# Nanobody substitutions against a MORN repeat protein

The target was a MORN repeat protein from Pseudonocardiaceae.

Target sequence: MRVSSDETTMDSTSRVLHHGRPFTGELVDTDEEGSTVAITTYAYGIEHGPQQEWYANGAKQLKGQCERGAAVGEWRRWHPNGQLAEYNLFNKYGELLRLQRWDDAGTLLEDRGSGVTRSL

Starting nanobody, numbered sequentially along the chain: QVQLVESGGGLVQAGGSLRLSCAASGFNLGSHNMAWFRRAPGKEREFVAYIRALSRRREYTDSVKGRFTISRDHAKNTVSLQMNSLRPEDTAVYYCAKREFSDDEIEFYWGQGTRVTVSA

Predicted complex (target, then binder):
């Protein structure tokens, strides 16, 4: 089931609701011109499955996945010009294992593992 | 150990502004869904604002939309709530919360809260 974010609310426990019930399906956000800018997958009102976002011009902005509310596996974010901006690797418990960041020219700015923040 | 420490509460006149801050330790704040909740006297905690892991997407309860802004600072490992155009009905204890999901239930790890009082 795919619904617009305008048709949803959030309850006191931060579950996404559609018609007053915890939502299962794809939540679609559009901009003022009708372009899809996010598709967020839910199970019982909690993020579960693919998570994708785009810039207004249709370029990829964010891609990853959740399991029962936790970010898991590989997550990527891009600059508007298509250059990879950020790479995050999570274990199945949502713990960050690796983070890498680049500027929009492809220069590595940060590369860190497990719980240690480093800047280049 | 996970800790959330809120600050920035106080007494303010209606129409005024406050900025709340939540300092996180024991985990990478940017990799988790973070929220502000509030509890007015005699009421249950209610959702105020939400910022998704890794995303720039934010959600707000209708009564604060356009007036409050949630943001996070990855370098300082903090999440903030900028509250503008405050009204007496915004009087509450405000809680920073880290959302967790365990055994098919949403769990929140809470800070101790910071009191906001908005006088007429």
């Amino acid at each position: 089931m795919r619904v617009s974010s305008d048709e949803t609310t959030m309850d006191s426990t931060s579950r996404v609701l559609h018609h007053g019930r915890p939502f299962t399906g794809e939540l679609v956000d559009t901009d003022e011109e009708g372009s899809t800018v996010a598709i967020t997958t839910y199970a019982y009102g909690i993020e579960h499955g693919p998570q994708q976002e785009w810039y207004a011009n249709g370029a990829k902005q964010l891609k990853g996945q959740c399991e029962r509310g936790a970010a898991v596996g590989e997550w990527r974010r891009w600059h508007p010009n298509g250059q990879l901006a950020e790479y995050n690797l999570f274990n199945k418990y949502g713990e960050l294992l690796r983070l890498q960041r680049w500027d929009d020219a492809g220069t590595l700015l940060e590369d860190r593992g497990s719980g240690v923040t480093r800047s280049l | 150990q996970v800790q959330l420490v809120e600050s920035g509460g106080g007494l303010v006149q209606a129409g005024g502004s406050l900025r709340l801050s939540c300092a996180a330790s024991g985990f990478n704040l940017g990799s988790h869904n973070m929220a502000w909740f509030r509890r007015a006297p005699g009421k249950e905690r209610e959702f105020v604002a939400y910022i998704r892991a890794l995303s720039r997407r934010r959600e707000y309860t209708d009564s604060v939309k356009g007036r409050f802004t949630i943001s996070r600072d990855h370098a300082k490992n903090t999440v903030s709530l900028q509250m503008n155009s405050l009204r007496p009905e915004d009087t509450a204890v405000y809680y920073c919360a880290k959302r967790e999901f365990s055994d098919d239930e949403i769990e929140f790890y809470w800070g101790q809260g910071t009191r906001v009082t908005v006088s007429a």

All structures and binding effects described here were computed with a model, and none was measured.

## CDR2 and neighbouring CDR1

The first mutant, Y50V/R57L, altered two CDR2 residues. Y50 had rested against target M10 and S14 and hydrogen-bonded to E47, while R57 formed a salt bridge with target D29 and contacted E53. The pair was predicted to be neutral and was not kept. V50 retained target M10 and L57 found A38. A new hydrogen bond from binder R52 to target Y42 may have helped offset the lost polar contacts.

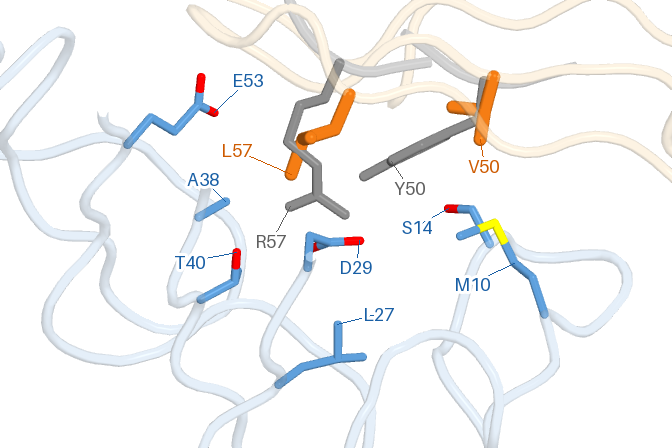
Y50V/R57L, with old side chains gray, new ones orange and target residues, including M10, D29 and A38, blue. Here and below, any dashes link polar atoms that lie close in one sampled model; the discussion ignores those that don't recur across predictions.

R52Y/L54M replaced an arginine hydrogen-bonded to target T40 and Q51 and a leucine lying against target W75 and F90. This mutant ranked higher and became the baseline. Y52 leaned on target E47, while M54 kept both aromatic partners and added a backbone hydrogen bond to target R77. Binder S31 also gained hydrogen bonds to target A71 and G94. The loops may have seated better, though neither substitution could be credited alone.

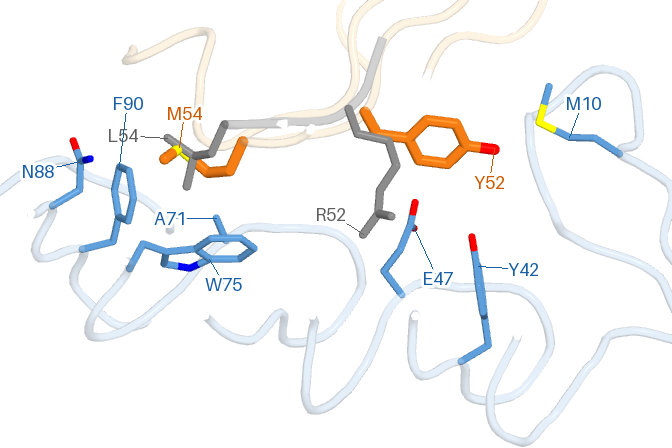
R52Y/L54M beside target E47, W75 and F90.

In CDR1, S31A removed the hydroxyl from a serine that contacted target F90 and bonded to the backbones of A71 and G94. The predicted effect was positive, and alanine was carried forward. A31 lost the bond to target G94 but preserved the packing and the main-chain bond to A71. The hydroxyl may have cost more to strip of water than its bond repaid.

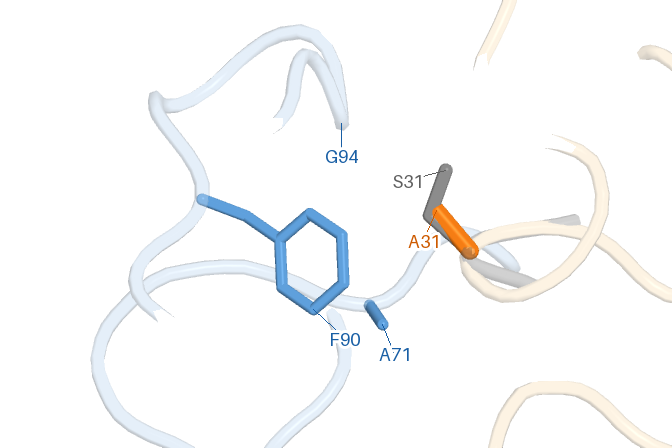
S31A with target A71, F90 and G94.

## CDR2 together with CDR3

R57S/I106E changed both loops. In this baseline, R57 formed salt bridges with target D29 and E53 and a hydrogen bond with T40, while I106 nestled among target T13, R15 and I46. The mutant was expected to be a far weaker binder and was dropped. S57 only grazed target E53, and E106 had no stable partner. Losing both charge pairing and nonpolar packing was the likely cause.

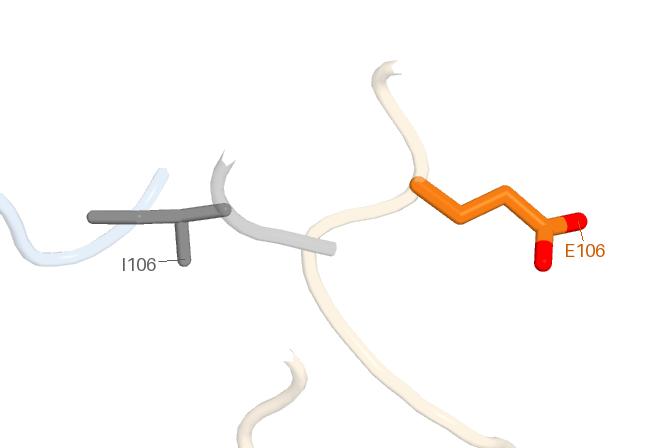
I106E, with the old binder laid onto the new pose and no target residue near enough to draw.

S55G/F108Y exchanged a serine hydrogen-bonded to target E53 and a phenylalanine resting on target T13. It ranked lower, so the baseline stood. Y108 made hydrogen bonds to target S14 and the T13 backbone, but G55 hardly reached the target, and binder R57 lost its salt bridge to E53. Those losses, or glycine's flexibility, may have outweighed the gains.

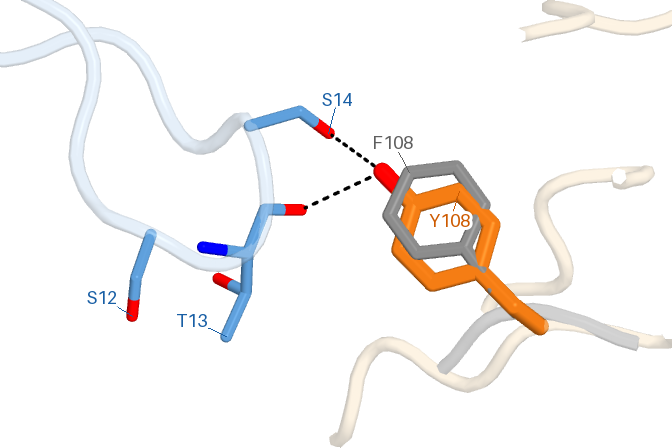
F108Y alongside target S12, T13 and S14.

## Side chains of CDR1 and CDR3

H32L replaced a CDR1 histidine that only brushed target A70, Y93 and G94. By the model, this mutant was far less likely to bind, and it was discarded. L32 settled against target A70, while binder R57 lost its salt bridge to target E53 and binder H74 its bond to target R101. These modest changes did not explain so large a drop.

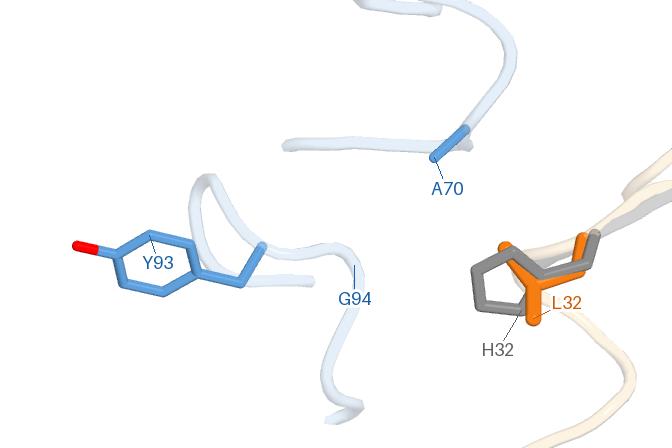
H32L near target A70, Y93 and G94.

I106V trimmed one carbon from the CDR3 side chain contacting target T13, R15 and I46. The ranking was essentially unchanged, and isoleucine stayed. Valine reached all three partners, suggesting that the extra carbon was dispensable.

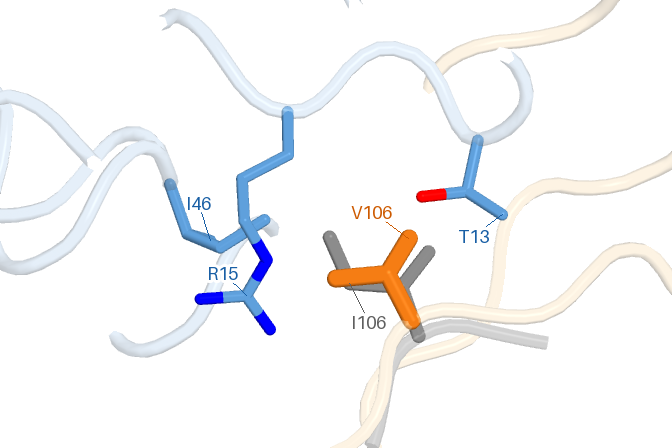
I106V among target T13, R15 and I46.

A31V enlarged the alanine that lay against target F90 and G94 and shared a backbone bond with A71. It was predicted to be deleterious and was not adopted. V31 contacted target F90 and L96, but the A71 bond disappeared and the nanobody shifted. A branched side chain probably left too little room for the backbones to meet.

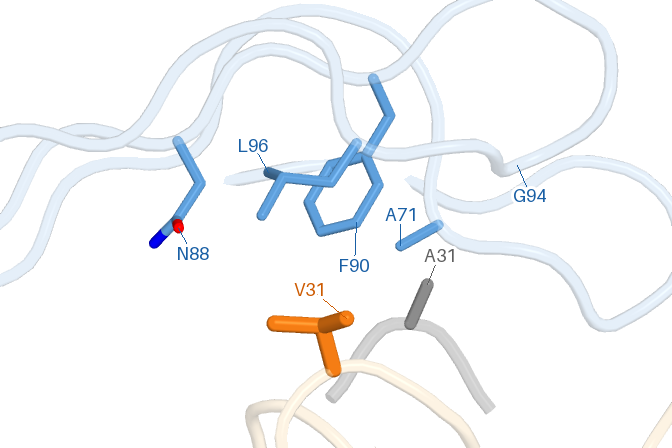
A31V with target A71, F90, G94 and L96.

F101L removed the CDR3 ring lying against target I46 and R68. The predicted effect was neutral, leaving the baseline in place. Leucine kept both contacts, so this patch seemed to need nonpolar bulk more than aromaticity.

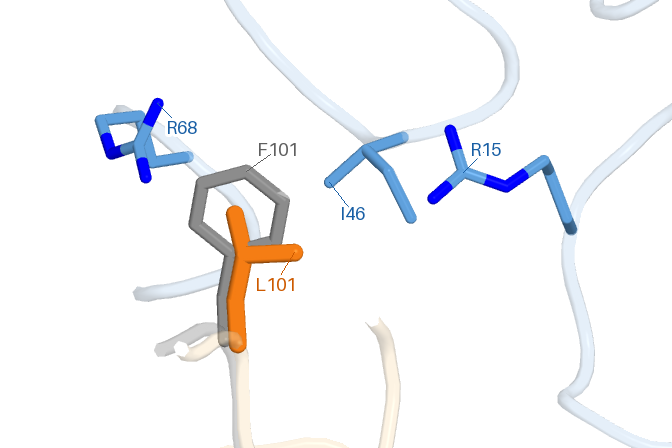
F101L beside target R15, I46 and R68.

## Across the three loops

H32F/R56S/F101Y/F108Y involved every CDR. H32 had skimmed target A70, R56 sat near the like-charged target R77, F101 covered target I46 and R68, and F108 touched target T13. The combination was expected to be a stronger binder and became the baseline.

F32 packed against target A70, S56 hydrogen-bonded to target E53 through backbone and side chain, and Y101 kept the old ring's partners. Y108 added bonds to target S14 and the T13 backbone. Relief of charge repulsion and the extra hydrogen bonds were plausible contributors, but no substitution was isolated, and F108Y had also appeared in a lower-ranked mutant.

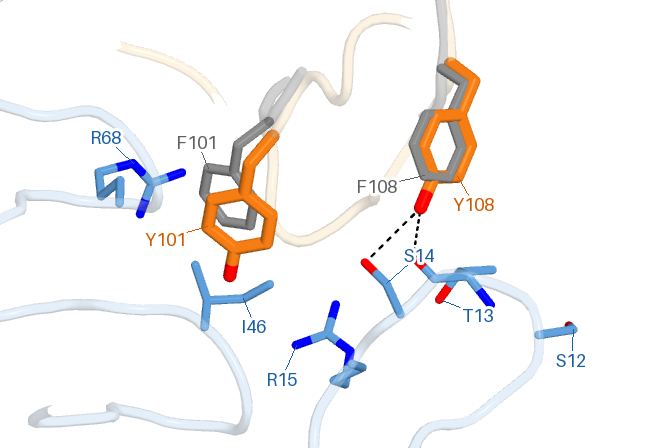
F101Y/F108Y with target T13, S14, I46 and R68.

N28S shortened a CDR1 asparagine that leaned on target L96. It ranked about level with the baseline and was not retained. S28 hydrogen-bonded to that leucine's backbone, apparently trading one modest contact for another.

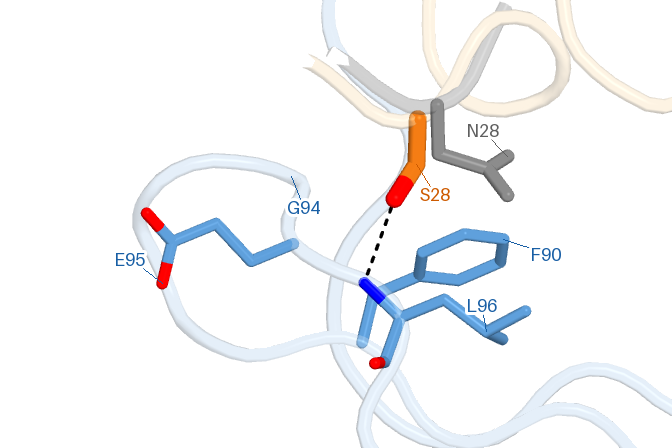
N28S near target F90, G94, E95 and L96.

N28S/S55V combined that substitution with replacement of the CDR2 serine bonded to target E53. Predicted binding hardly moved, and neither was kept. S28 now made only glancing contacts, while V55 lay against target L62 and W75. This nonpolar packing may have compensated for lost hydrogen bonds, including those from binder R57 to target T40 and Y42.

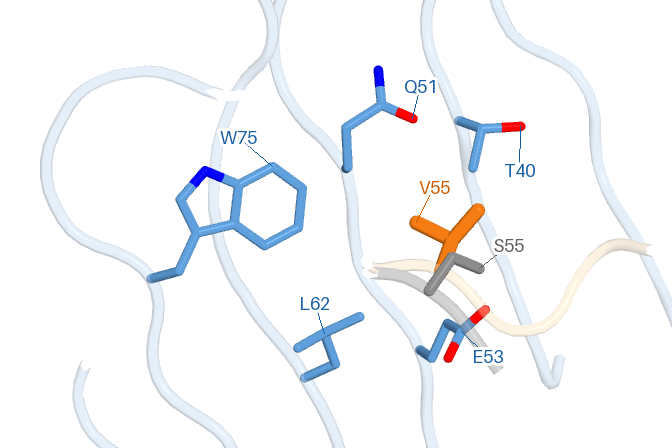
S55V with target E53, L62 and W75.

G30L/I106V added a side chain at a CDR1 glycine with no lasting target contact and shortened the isoleucine on target T13, R15 and I46. The pair was predicted to be neutral, so the baseline remained. L30 scarcely reached target F90, and V106 held on to target T13 and I46, so probably little of value was gained or lost.

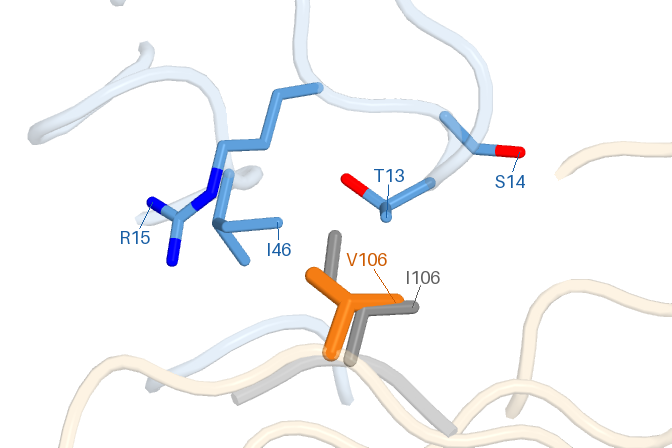
I106V beside target T13, S14, R15 and I46.

## Around target E47, R15 and W75

In Y50L/Y52N/M54Y/I106H, the outgoing Y50 had bonded to target S14, and Y52 by now only brushed target M10, Y42 and E47. M54 had lain across target W75, N88 and F90, and I106 across T13, R15 and I46. The predicted effect was strongly negative, and the mutant was dropped.

N52 and Y54 made hydrogen bonds to target E47 and N88, respectively. However, L50 lost the bond to target S14, Y54 lost target F90 and the backbone bond to R77, and H106 kept only target T13. The new polar contacts apparently could not repay losses spread over several patches.

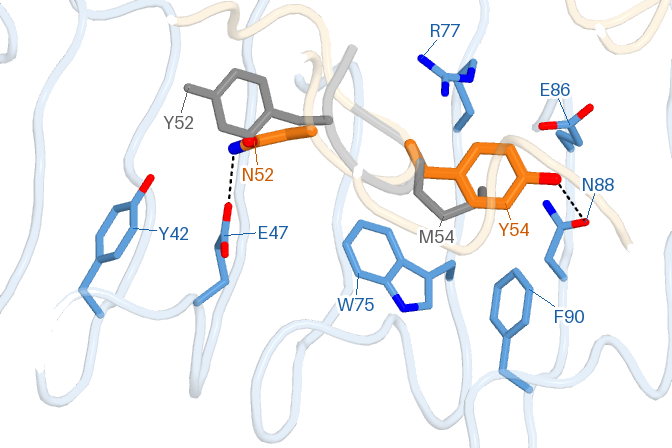
Y52N/M54Y with target E47, W75, N88 and F90.

N28I/N33R/Y52W/A53F replaced N28, which rested on target L96, and N33, which hydrogen-bonded to target E47, along with the lightly engaged Y52 and A53 of CDR2. It ranked far lower and was set aside. Yet I28 kept its contact, R33 formed a salt bridge with target E47, W52 packed against the same glutamate, and F53 met target E47, C66, G69 and A70. The added bulk may have crowded the interface, since binder Y50 and M54 lost their bonds to target S14 and R77, but the contacts identified no single culprit.

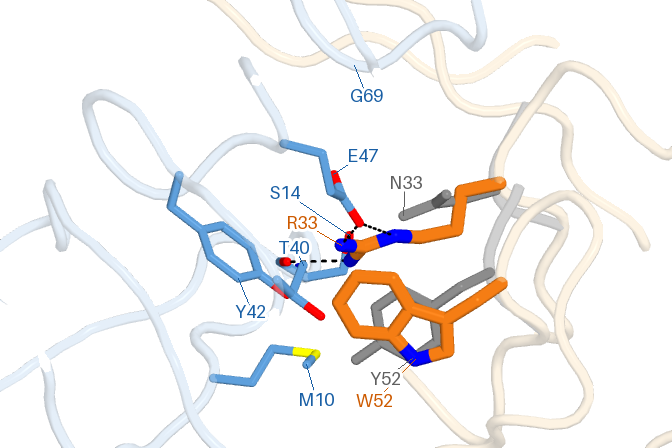
N33R/Y52W near target S14, Y42 and E47.

I106V was then tried alone on this baseline, where isoleucine still touched target T13, R15 and I46. The model found it about as likely to bind, and it was not carried forward. V106 retained target T13 and I46, which seemed sufficient even though binder Y108 lost its hold on T13.

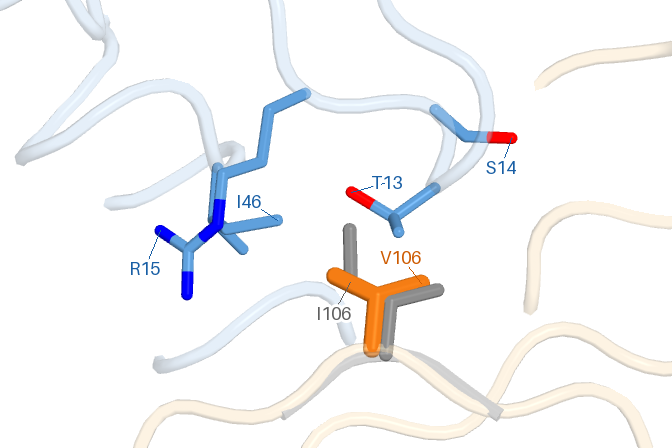
I106V with target T13, S14, R15 and I46.

S55V by itself removed the hydroxyl bonded to target E53. It ranked alongside the baseline, and serine stayed. V55 again met target L62 and W75, perhaps balancing both that lost bond and the broken salt bridge between binder R57 and target D29.

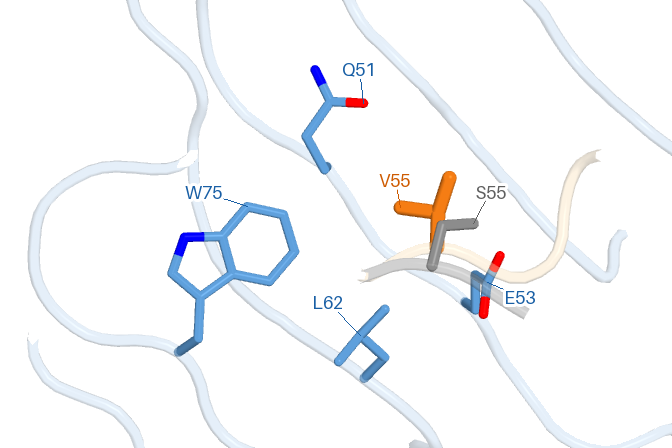
S55V among target Q51, E53, L62 and W75.

## The whole interface

The best design carried S31A/H32F/R52Y/L54M/R56S/F101Y/F108Y. It ranked far higher than the starting nanobody, and its interface was predicted with confidence.

Final sequence: QVQLVESGGGLVQAGGSLRLSCAASGFNLGAFNMAWFRRAPGKEREFVAYIYAMSSRREYTDSVKGRFTISRDHAKNTVSLQMNSLRPEDTAVYYCAKREYSDDEIEYYWGQGTRVTVSA

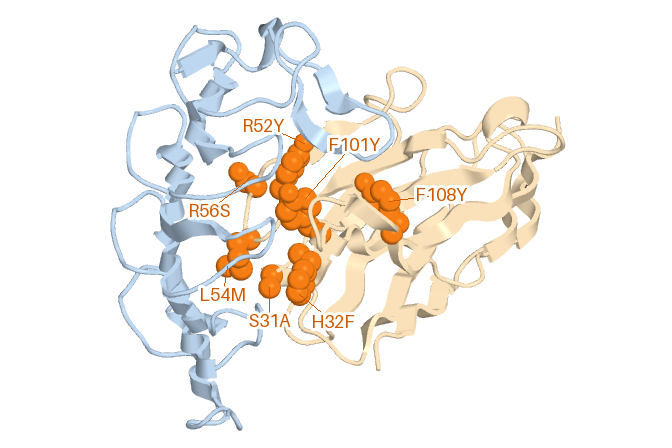
The final complex, with the target pale blue, the binder pale orange and side chains that differ from the start as orange spheres.

The predictions favored a small nonpolar residue at binder position 31, where alanine outranked serine and valine and paired its backbone with target A71. They also favored designs with methionine at 54 over target W75 and F90, and with nonpolar bulk at 101 and 106 around target I46, where modest changes of shape were tolerated. Phenylalanine at 32, tyrosine at 52 and serine at 56 were supported only in combinations, as was the methionine.

The favored polar contacts joined binder Y50 and Y108 to target S14, binder N33 and R99 to target E47, binder D104 to target R15, and binder R57 to target D29, although Y50 and R57 could be replaced together. Binder positions 28, 30 and 55 also allowed some variation. The predictions argued against valine at 31 and leucine at 32, and against combinations that put glycine at 55, polar residues at 106, or several bulky side chains around target E47.